# Designing a helical minibinder against Mu-like prophage protein gp45

The binder covers a patch of β-strands and an adjoining loop on gp45, a Mu-like prophage protein from Clostridia. Small polar side chains and valines line the strands, with a glutamate and a histidine toward one end, while the loop offers an isoleucine and an aspartate. All structures and binding outcomes here are computed predictions, with no affinity measurements behind them.

Target sequence, possibly a single domain of the protein: MWIAKNITKRNQAKSNCINAAISSANNSEITAVGRDGVSHLTIAAPSGISFSPKIDENAVVLKTESGDVCVGTIMDRVNPNDCPLPGELFLSNKNGTATIKLMADGKIEICGDVTINGKSV

Starting 71-residue minibinder: SGEYVRELERLLAEYRRAKREGDEEAAERLEERLMEVLNRAFTAAWRAGDPEAEEVYAGYLLEYIAIKRSN

Co-folded model of the target and the binder:
Amino acid sequence: MWIAKNITKRNQAKSNCINAAISSANNSEITAVGRDGVSHLTIAAPSGISFSPKIDENAVVLKTESGDVCVGTIMDRVNPNDCPLPGELFLSNKNGTATIKLMADGKIEICGDVTINGKSV
Amino acid sequence: SGEYVRELERLLAEYRRAKREGDEEAAERLEERLMEVLNRAFTAAWRAGDPEAEEVYAGYLLEYIAIKRSN
């Protein structure tokens, strides 16, 4: 895989998987800029989950028969203090002001202004 | 439409200057403003069905990325 990836990066026109920089994200109207120009994207996420990427994020895009699909974004810059340890799962808005963290020791850490059915906790 | 071109050019010129001078506070403010304007510009071009405008705005995004990553 590693060697095949390096050998085939010259065959750009045949790749169904590309990188592109998010250029707009407004409701369901998401655009990104890659080497082949501007792409209009939909987001693929697990059922019941939705996210809107931030501009300048590096999107992984699959070109499908029904259109171009963003399957995720590559972390722009990884701060070790913000990264989960092996086996942990973190959810965060992009600026880090609201987070839910599933920790390796079993703790669920929730940070931010929490409401339940519109009532502050 | 080309209504965002002048603003993007102005913001990019200011951003390049801030980065060259090492003014990190100004650069951060200009990044936020650039992202706001780019978001509106690309959205408007898509809604108008204007791929030529999208290509112009793509040039500004790529310029921003190049400035941001230069060290």

The binder meets the target with its second and third helices. On helix 2, M35 and N39 lie against target I55, F42 covers target S23, V33 and V38, and W46 and R47 reach target E29. On helix 3, E54 meets target H40, while A58, L61 and L62 gather around target V33, and Y64 and K68 face target D56.

Each variant is made from the current lead and compared with it. The starting design is the first lead.

## 1. L38F

L38F is predicted to be beneficial. The leucine on binder helix 2 only grazes target S23, and the phenylalanine extends that light contact to target S24 and I55. Nearby, binder M35 gains packing against target K54. The larger ring may help fill the space between strand and loop, though its own contacts remain faint. This variant becomes the current lead.

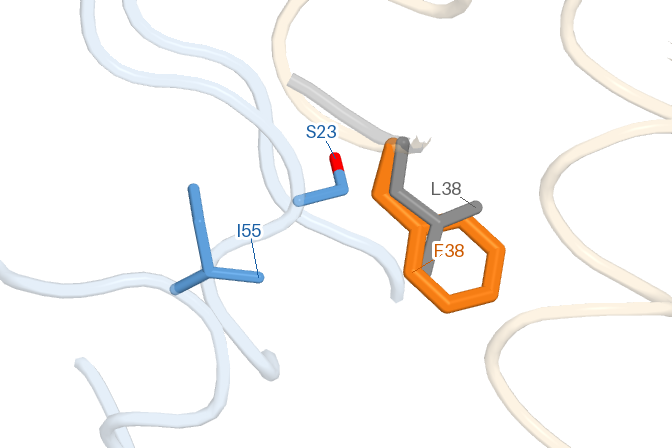
L38F, with the old side chain in gray, the new one in orange, and target S23 and I55 in blue. Here and below, any dashes link polar atoms that lie close in one sampled model; the text follows the consensus of the predictions, so the two can differ.

## 2. R47K

R47K is predicted to be neutral. The arginine on helix 2 rests against target E29 and forms a salt bridge with it, whereas the lysine keeps the positive charge but hardly reaches the glutamate. That bridge therefore seems to contribute little, perhaps because water competes for both partners. The lead keeps R47.

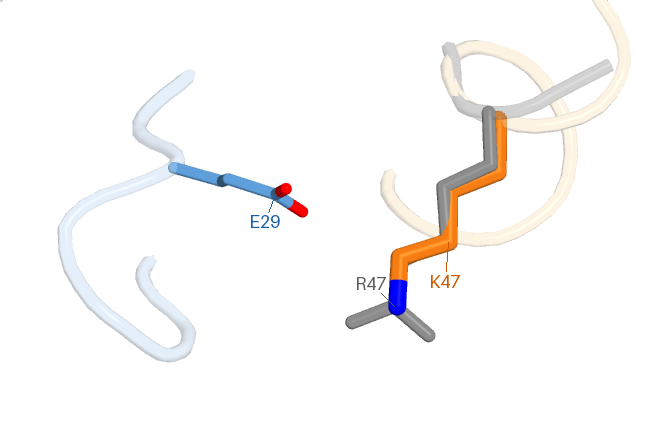
R47K beside target E29.

## 3. E54Y

E54Y is predicted to weaken binding sharply. In the lead, this helix 3 glutamate lies against target V38 and H40 and hydrogen-bonds to the histidine. With tyrosine, the binder cannot be placed reliably on the target. A bulky neutral ring is plausibly a poor substitute for a carboxylate paired with histidine, and the edit is dropped.

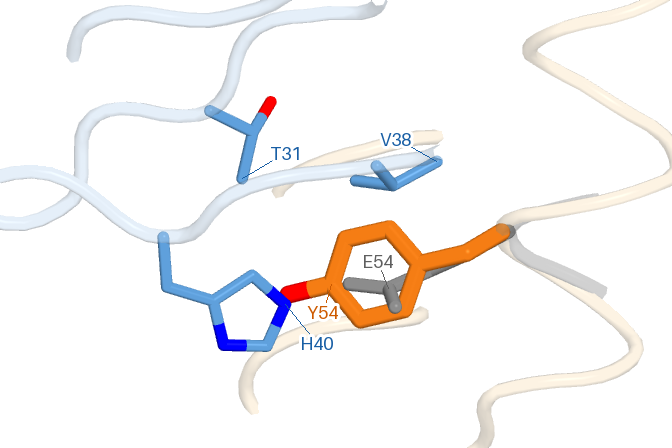
E54Y laid onto the lead's pose, with target T31, V38 and H40.

## 4. N39S+A58L+L62I+Y64A

The variant N39S+A58L+L62I+Y64A scores far below the current lead. Binder N39 normally sits against target S24 and I55 and hydrogen-bonds to target N26 and the backbone of A25. Binder A58 and L62 touch target V33, and binder Y64 touches target D56. The variant has no dependable pose. Lost hydrogen bonding, lost packing or crowding near the valine could each contribute, but this combination cannot separate them. None of the edits is kept.

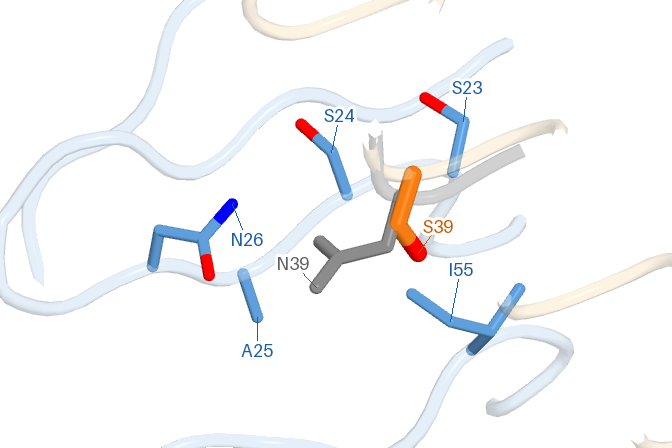
N39S, with the variant laid onto the lead's pose, near target S24, A25, N26 and I55.

## 5. L62I

On its own, L62I is predicted to be harmless, with no clear gain. Either isomer at this helix 3 position packs against target V33. Hydrogen bonds from binder N39 and T43 to target N26 disappear without evident cost, which suggests that they are dispensable. L62I alone is thus unlikely to explain variant 4. The lead stays as it is.

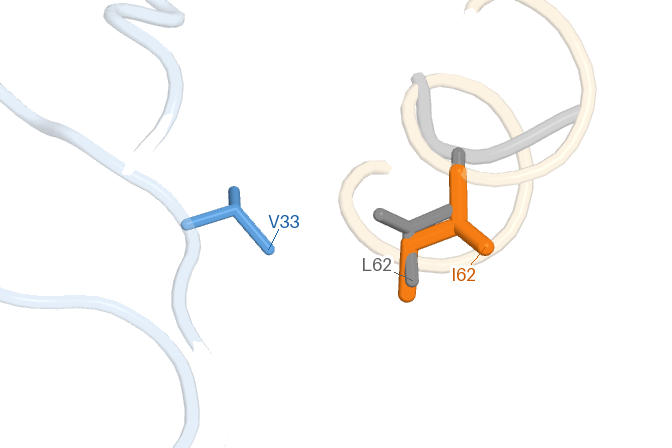
L62I next to target V33.

## 6. M35Y+W46Q+R47Y+E55L

M35Y+W46Q+R47Y+E55L is predicted to be strongly deleterious. In the lead, binder W46 spreads over target E29, I30, T31 and H40 and hydrogen-bonds to the histidine. Binder M35 lies on the target loop, R47 pairs with target E29, and E55 just brushes target G37. No trustworthy arrangement emerges for the variant, so the loss cannot be traced to any one edit. All are discarded.

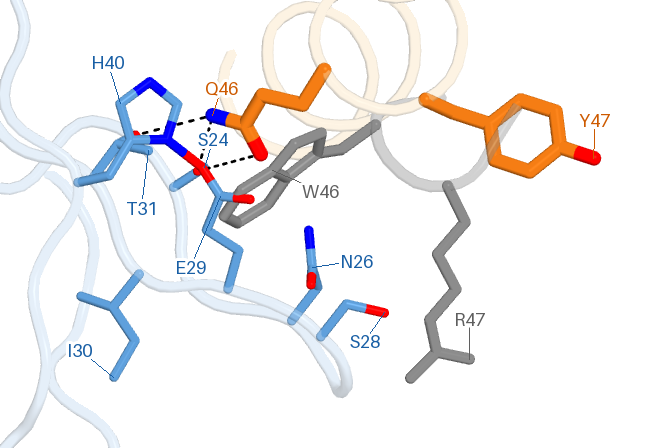
W46Q and R47Y among target N26, E29, I30, T31 and H40.

## 7. F42L

F42L is predicted to diminish binding greatly. The phenylalanine projects from helix 2 into the middle of the site, covering target S23 and V33. Leucine is also hydrophobic, yet it leaves the binder without a well-defined position. The flat ring may fit this strand surface in a way that a branched side chain cannot. F42 stays.

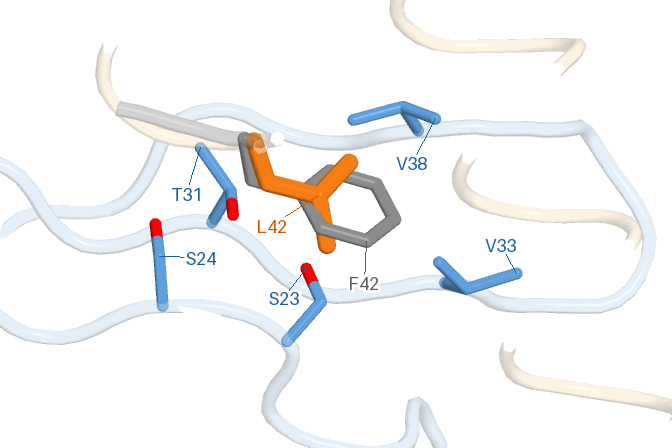
F42L overlaid on the lead's pose, with target S23, T31, V33 and V38.

## 8. F42H

F42H scores far below the current lead. Histidine retains a flat ring where phenylalanine meets target S23 and V33, but it is smaller and much more polar, and the modelled complex becomes unreliable. Taken with F42L, this suggests that neither ring shape nor hydrophobicity is sufficient alone. The edit is not kept.

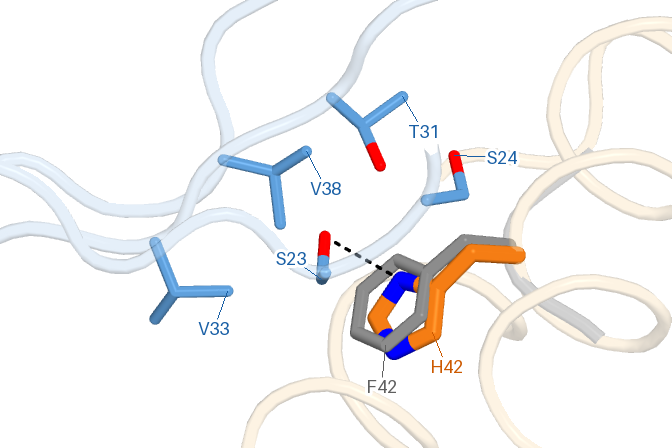
F42H near target S23, T31, V33 and V38.

## 9. N39D+R47N+L62Y+K68H

Together, N39D+R47N+L62Y+K68H are predicted to be very harmful. The edits replace the binder's salt-bridge partners for target E29 and D56 and put a larger residue beside target V33. Aspartate at binder position 39 also lacks the amide hydrogen-bond donor that asparagine can offer the backbone of target A25. With no credible pose for the variant, these remain possible causes only. The lead is unchanged.

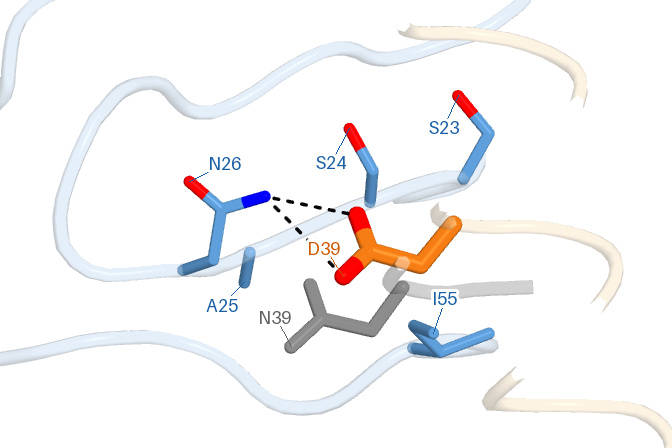
N39D beside target S24, A25, N26 and I55.

## 10. E54K

E54K is predicted to weaken binding severely. It reverses the charge of the binder residue that touches target V38 and hydrogen-bonds to target H40, and the binder's placement becomes uncertain. Charged lysine cannot accept a hydrogen bond, so the result agrees with E54Y in pointing to a preference for the carboxylate. The lead retains its glutamate.

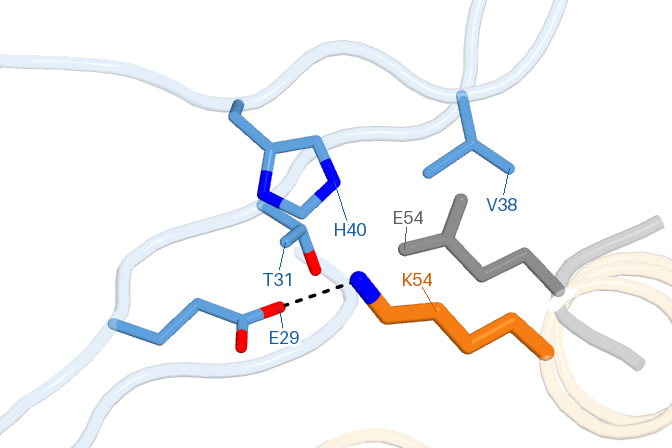
Binder edit E54K with target E29, T31, V38 and H40.

## 11. L61F

L61F is predicted to boost binding. The leucine on helix 3 contacts target S23 and V33, and the phenylalanine holds on to both while reaching target A21 and I22. Elsewhere, binder K68 gains packing against target D56 as Y64 loses it, and binder M35 no longer packs against target K54. Broader coverage of the strand by the ring is the likeliest source of the gain. The current lead now carries L38F+L61F.

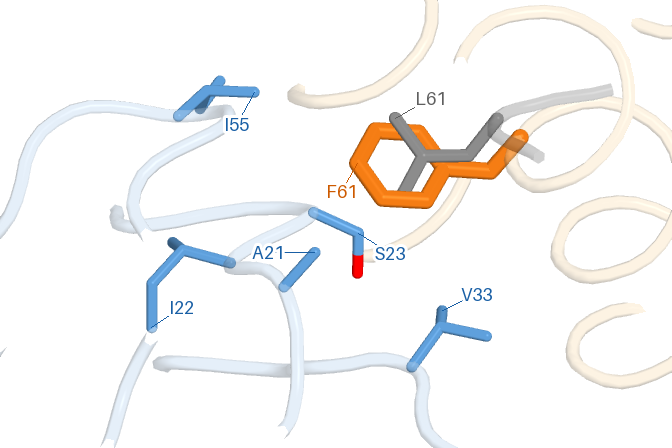
L61F among target A21, I22, S23, V33 and I55.

## 12. N39H+F42M+R47S+F61L

N39H+F42M+R47S+F61L scores far below the current lead. It removes the binder's rings over target S23 and V33, replaces the asparagine bonded to the backbone of target A25, and gives up the arginine facing target E29. No reliable complex results. Undoing L61F probably costs something, but the share of each edit is unknown. The variant is set aside.

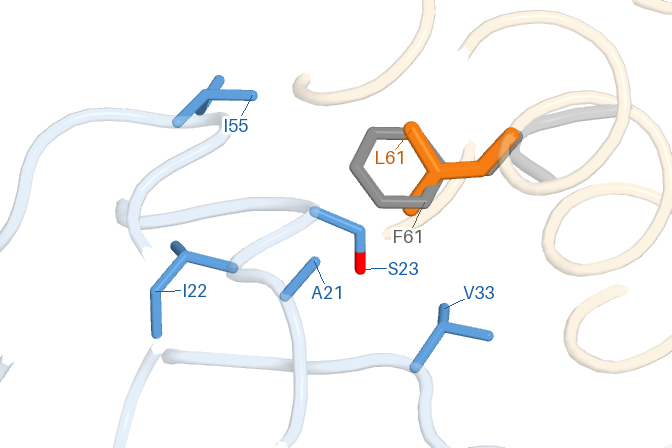
F61L, with the variant laid onto the lead's pose, near target A21, I22, S23 and V33.

## 13. E28A+M35R+W46M+P51T

E28A+M35R+W46M+P51T is predicted to strengthen binding. On helix 2, M35 packs only against target I55. The arginine keeps that contact, forms a salt bridge with target D56, and lies against target K54 despite their like charges. Binder M46 still covers target E29, T31 and H40, but lacks the tryptophan's contact with I30 and its hydrogen bond to H40. Binder positions 28, on helix 2, and 51, on helix 3, make no lasting target contact before or after.

Target D56 also gains packing from binder F61, Y64 and I65, while losing its salt bridge to binder K68. The rearrangement around this aspartate is a plausible explanation, although no single edit can be credited. All four pass into the current lead.

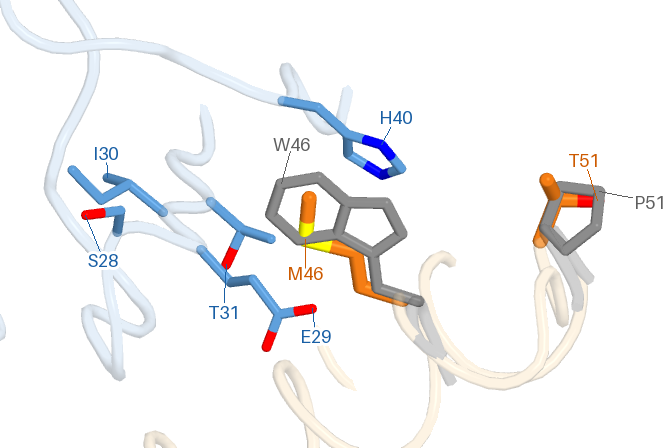
W46M and P51T, shown with target E29, I30, T31 and H40.

## 14. N39S

N39S alone is predicted to be highly deleterious. The serine still sits against target S24 and I55, but the asparagine's hydrogen bond to the backbone of target A25 is gone. Serine is probably too short to span the gap. Because the packing survives, the result points to that bond as an anchor, and it may partly explain variant 4. The lead keeps N39.

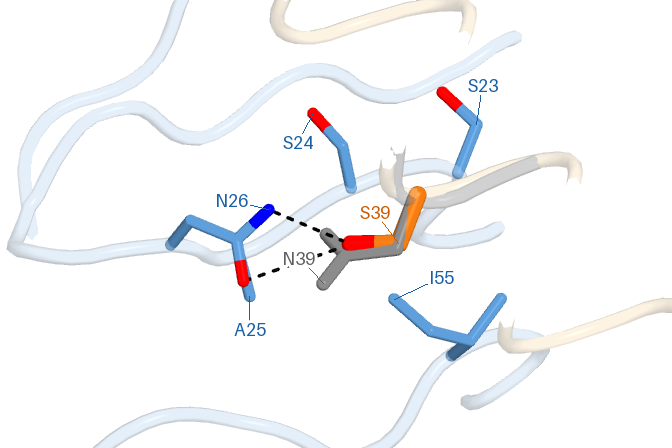
N39S, with the previous binder laid onto the new pose, beside target S24, A25, N26 and I55.

## 15. R35W+F42V+E54N+F61L

R35W+F42V+E54N+F61L is predicted to diminish binding drastically. These edits span the interface, removing the binder's charged partner for target D56, its rings over target S23 and V33, and its carboxylate at target H40. The variant finds no convincing pose. Earlier single edits make binder positions 42, 54 and 61 all suspects, while the effect of R35W remains unknown. Nothing is carried forward.

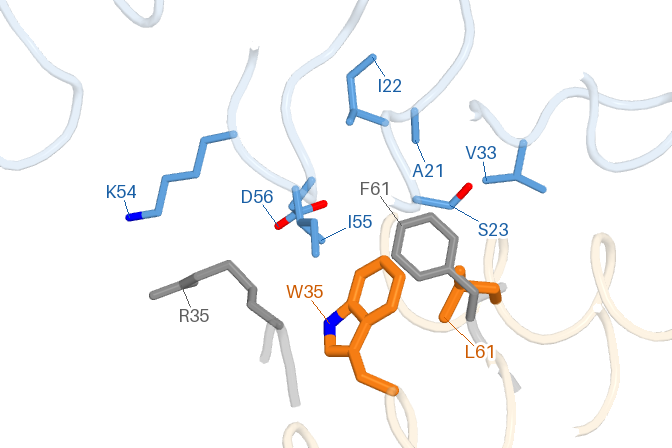
F61L and R35W with target A21, I22, S23, V33, K54, I55 and D56.

## 16. F42A

F42A is predicted to be harmful. In place of the ring's packing against target S23 and V33, alanine only skims target S23, S24 and T31. Binder I65 gains contact with target A21, and binder E54 loses its packing against target H40. An unfilled space at the centre is a likely cost. However, the drop is smaller than those for leucine and histidine in an earlier lead, so size alone is not the explanation, and the contacts leave that difference unresolved. F42 is retained.

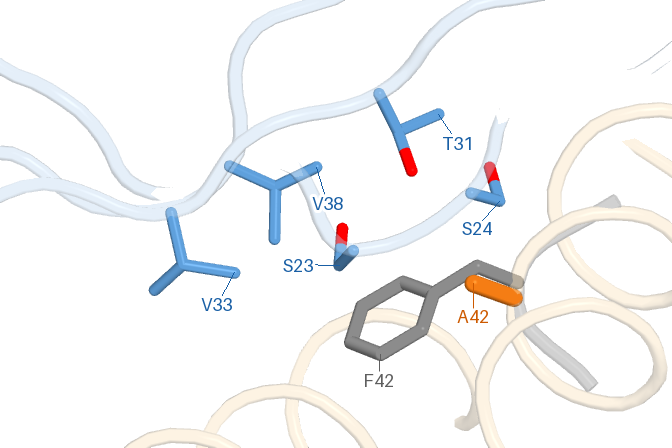
F42A facing target S23, S24, T31 and V33.

## 17. F61Y

F61Y scores below the current lead. Tyrosine preserves packing against target A21, S23 and V33, but trades packing against target I22 and D56 for hydrogen bonds to the I22 backbone and to D56. Binder I65 loses contact with target D56, and binder R35 shifts its packing from target K54 to D56. The new bonds may not repay the cost of stripping water from the hydroxyl and disturbing its neighbours. The lead keeps F61.

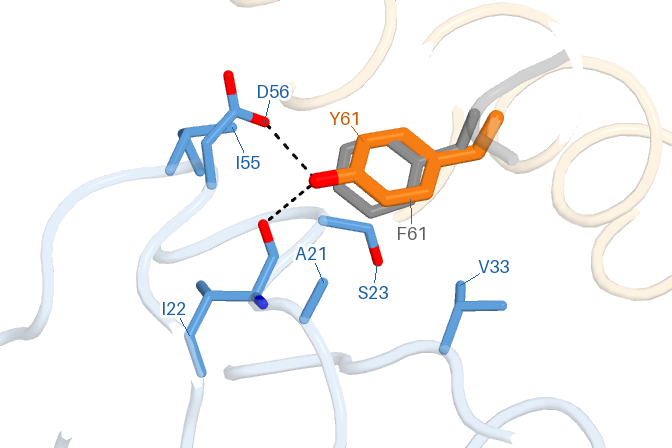
F61Y among target A21, I22, S23, V33 and D56.

## 18. E54A

E54A is predicted to weaken binding greatly. Alanine's side chain cannot reproduce the glutamate's hydrogen bond to target H40 and offers little surface to target V38, and the binder has no dependable placement. Since small, aromatic and positive replacements all fare badly, loss of the glutamate's own interactions is a better explanation than crowding. The edit is dropped.

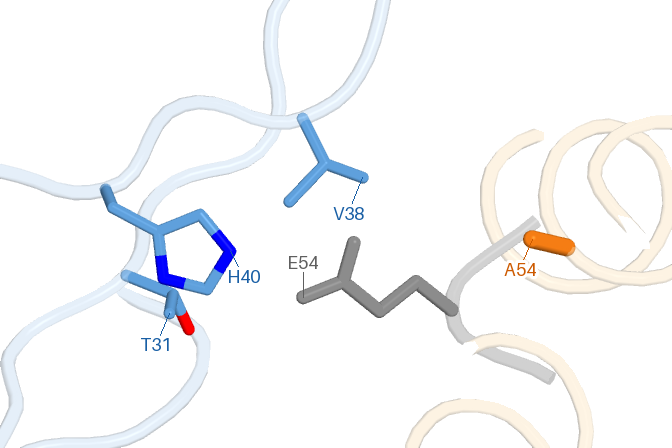
E54A near target T31, V38 and H40.

## The final design

The best design is variant 13, which carries E28A+M35R+L38F+W46M+P51T+L61F relative to the start. It scores far above the starting design, and its interface is predicted with confidence.

Final sequence: SGEYVRELERLLAEYRRAKREGDEEAAARLEERLREVFNRAFTAAMRAGDTEAEEVYAGYFLEYIAIKRSN

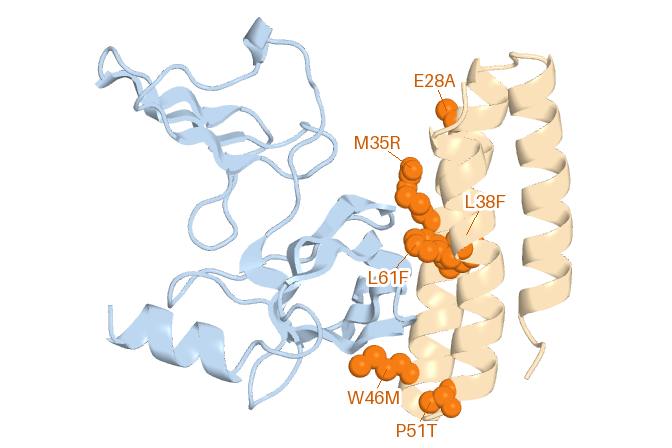
The whole final complex, with the target in pale blue, the binder in pale orange, and side chains that differ from the start as orange spheres.

## What this target wants from a binder

The predictions favor nonpolar aromatic rings over target S23 and V33, supplied by binder F42 and F61. Leucine, histidine and alanine all fall short at position 42, as do leucine and tyrosine at position 61. Phenylalanine at binder position 38 is also predicted to help, despite making only light contact.

Beside this core, the models favor specific polar partners: binder N39 for the backbone of target A25, and binder E54 for target H40. Shortening the asparagine to serine, or exchanging the glutamate for alanine, tyrosine or lysine, carries a large predicted penalty.

The periphery appears more forgiving. Binder position 47 accepts lysine, and position 62 accepts isoleucine. Arginine at position 35, facing target D56, and methionine at position 46 belong to the best design, though they are supported only as part of a group of edits. Overall, the predictions favor exploring these outer positions while avoiding edits that shrink the central rings, make them more polar, or remove the hydrogen bonds to target A25 and H40.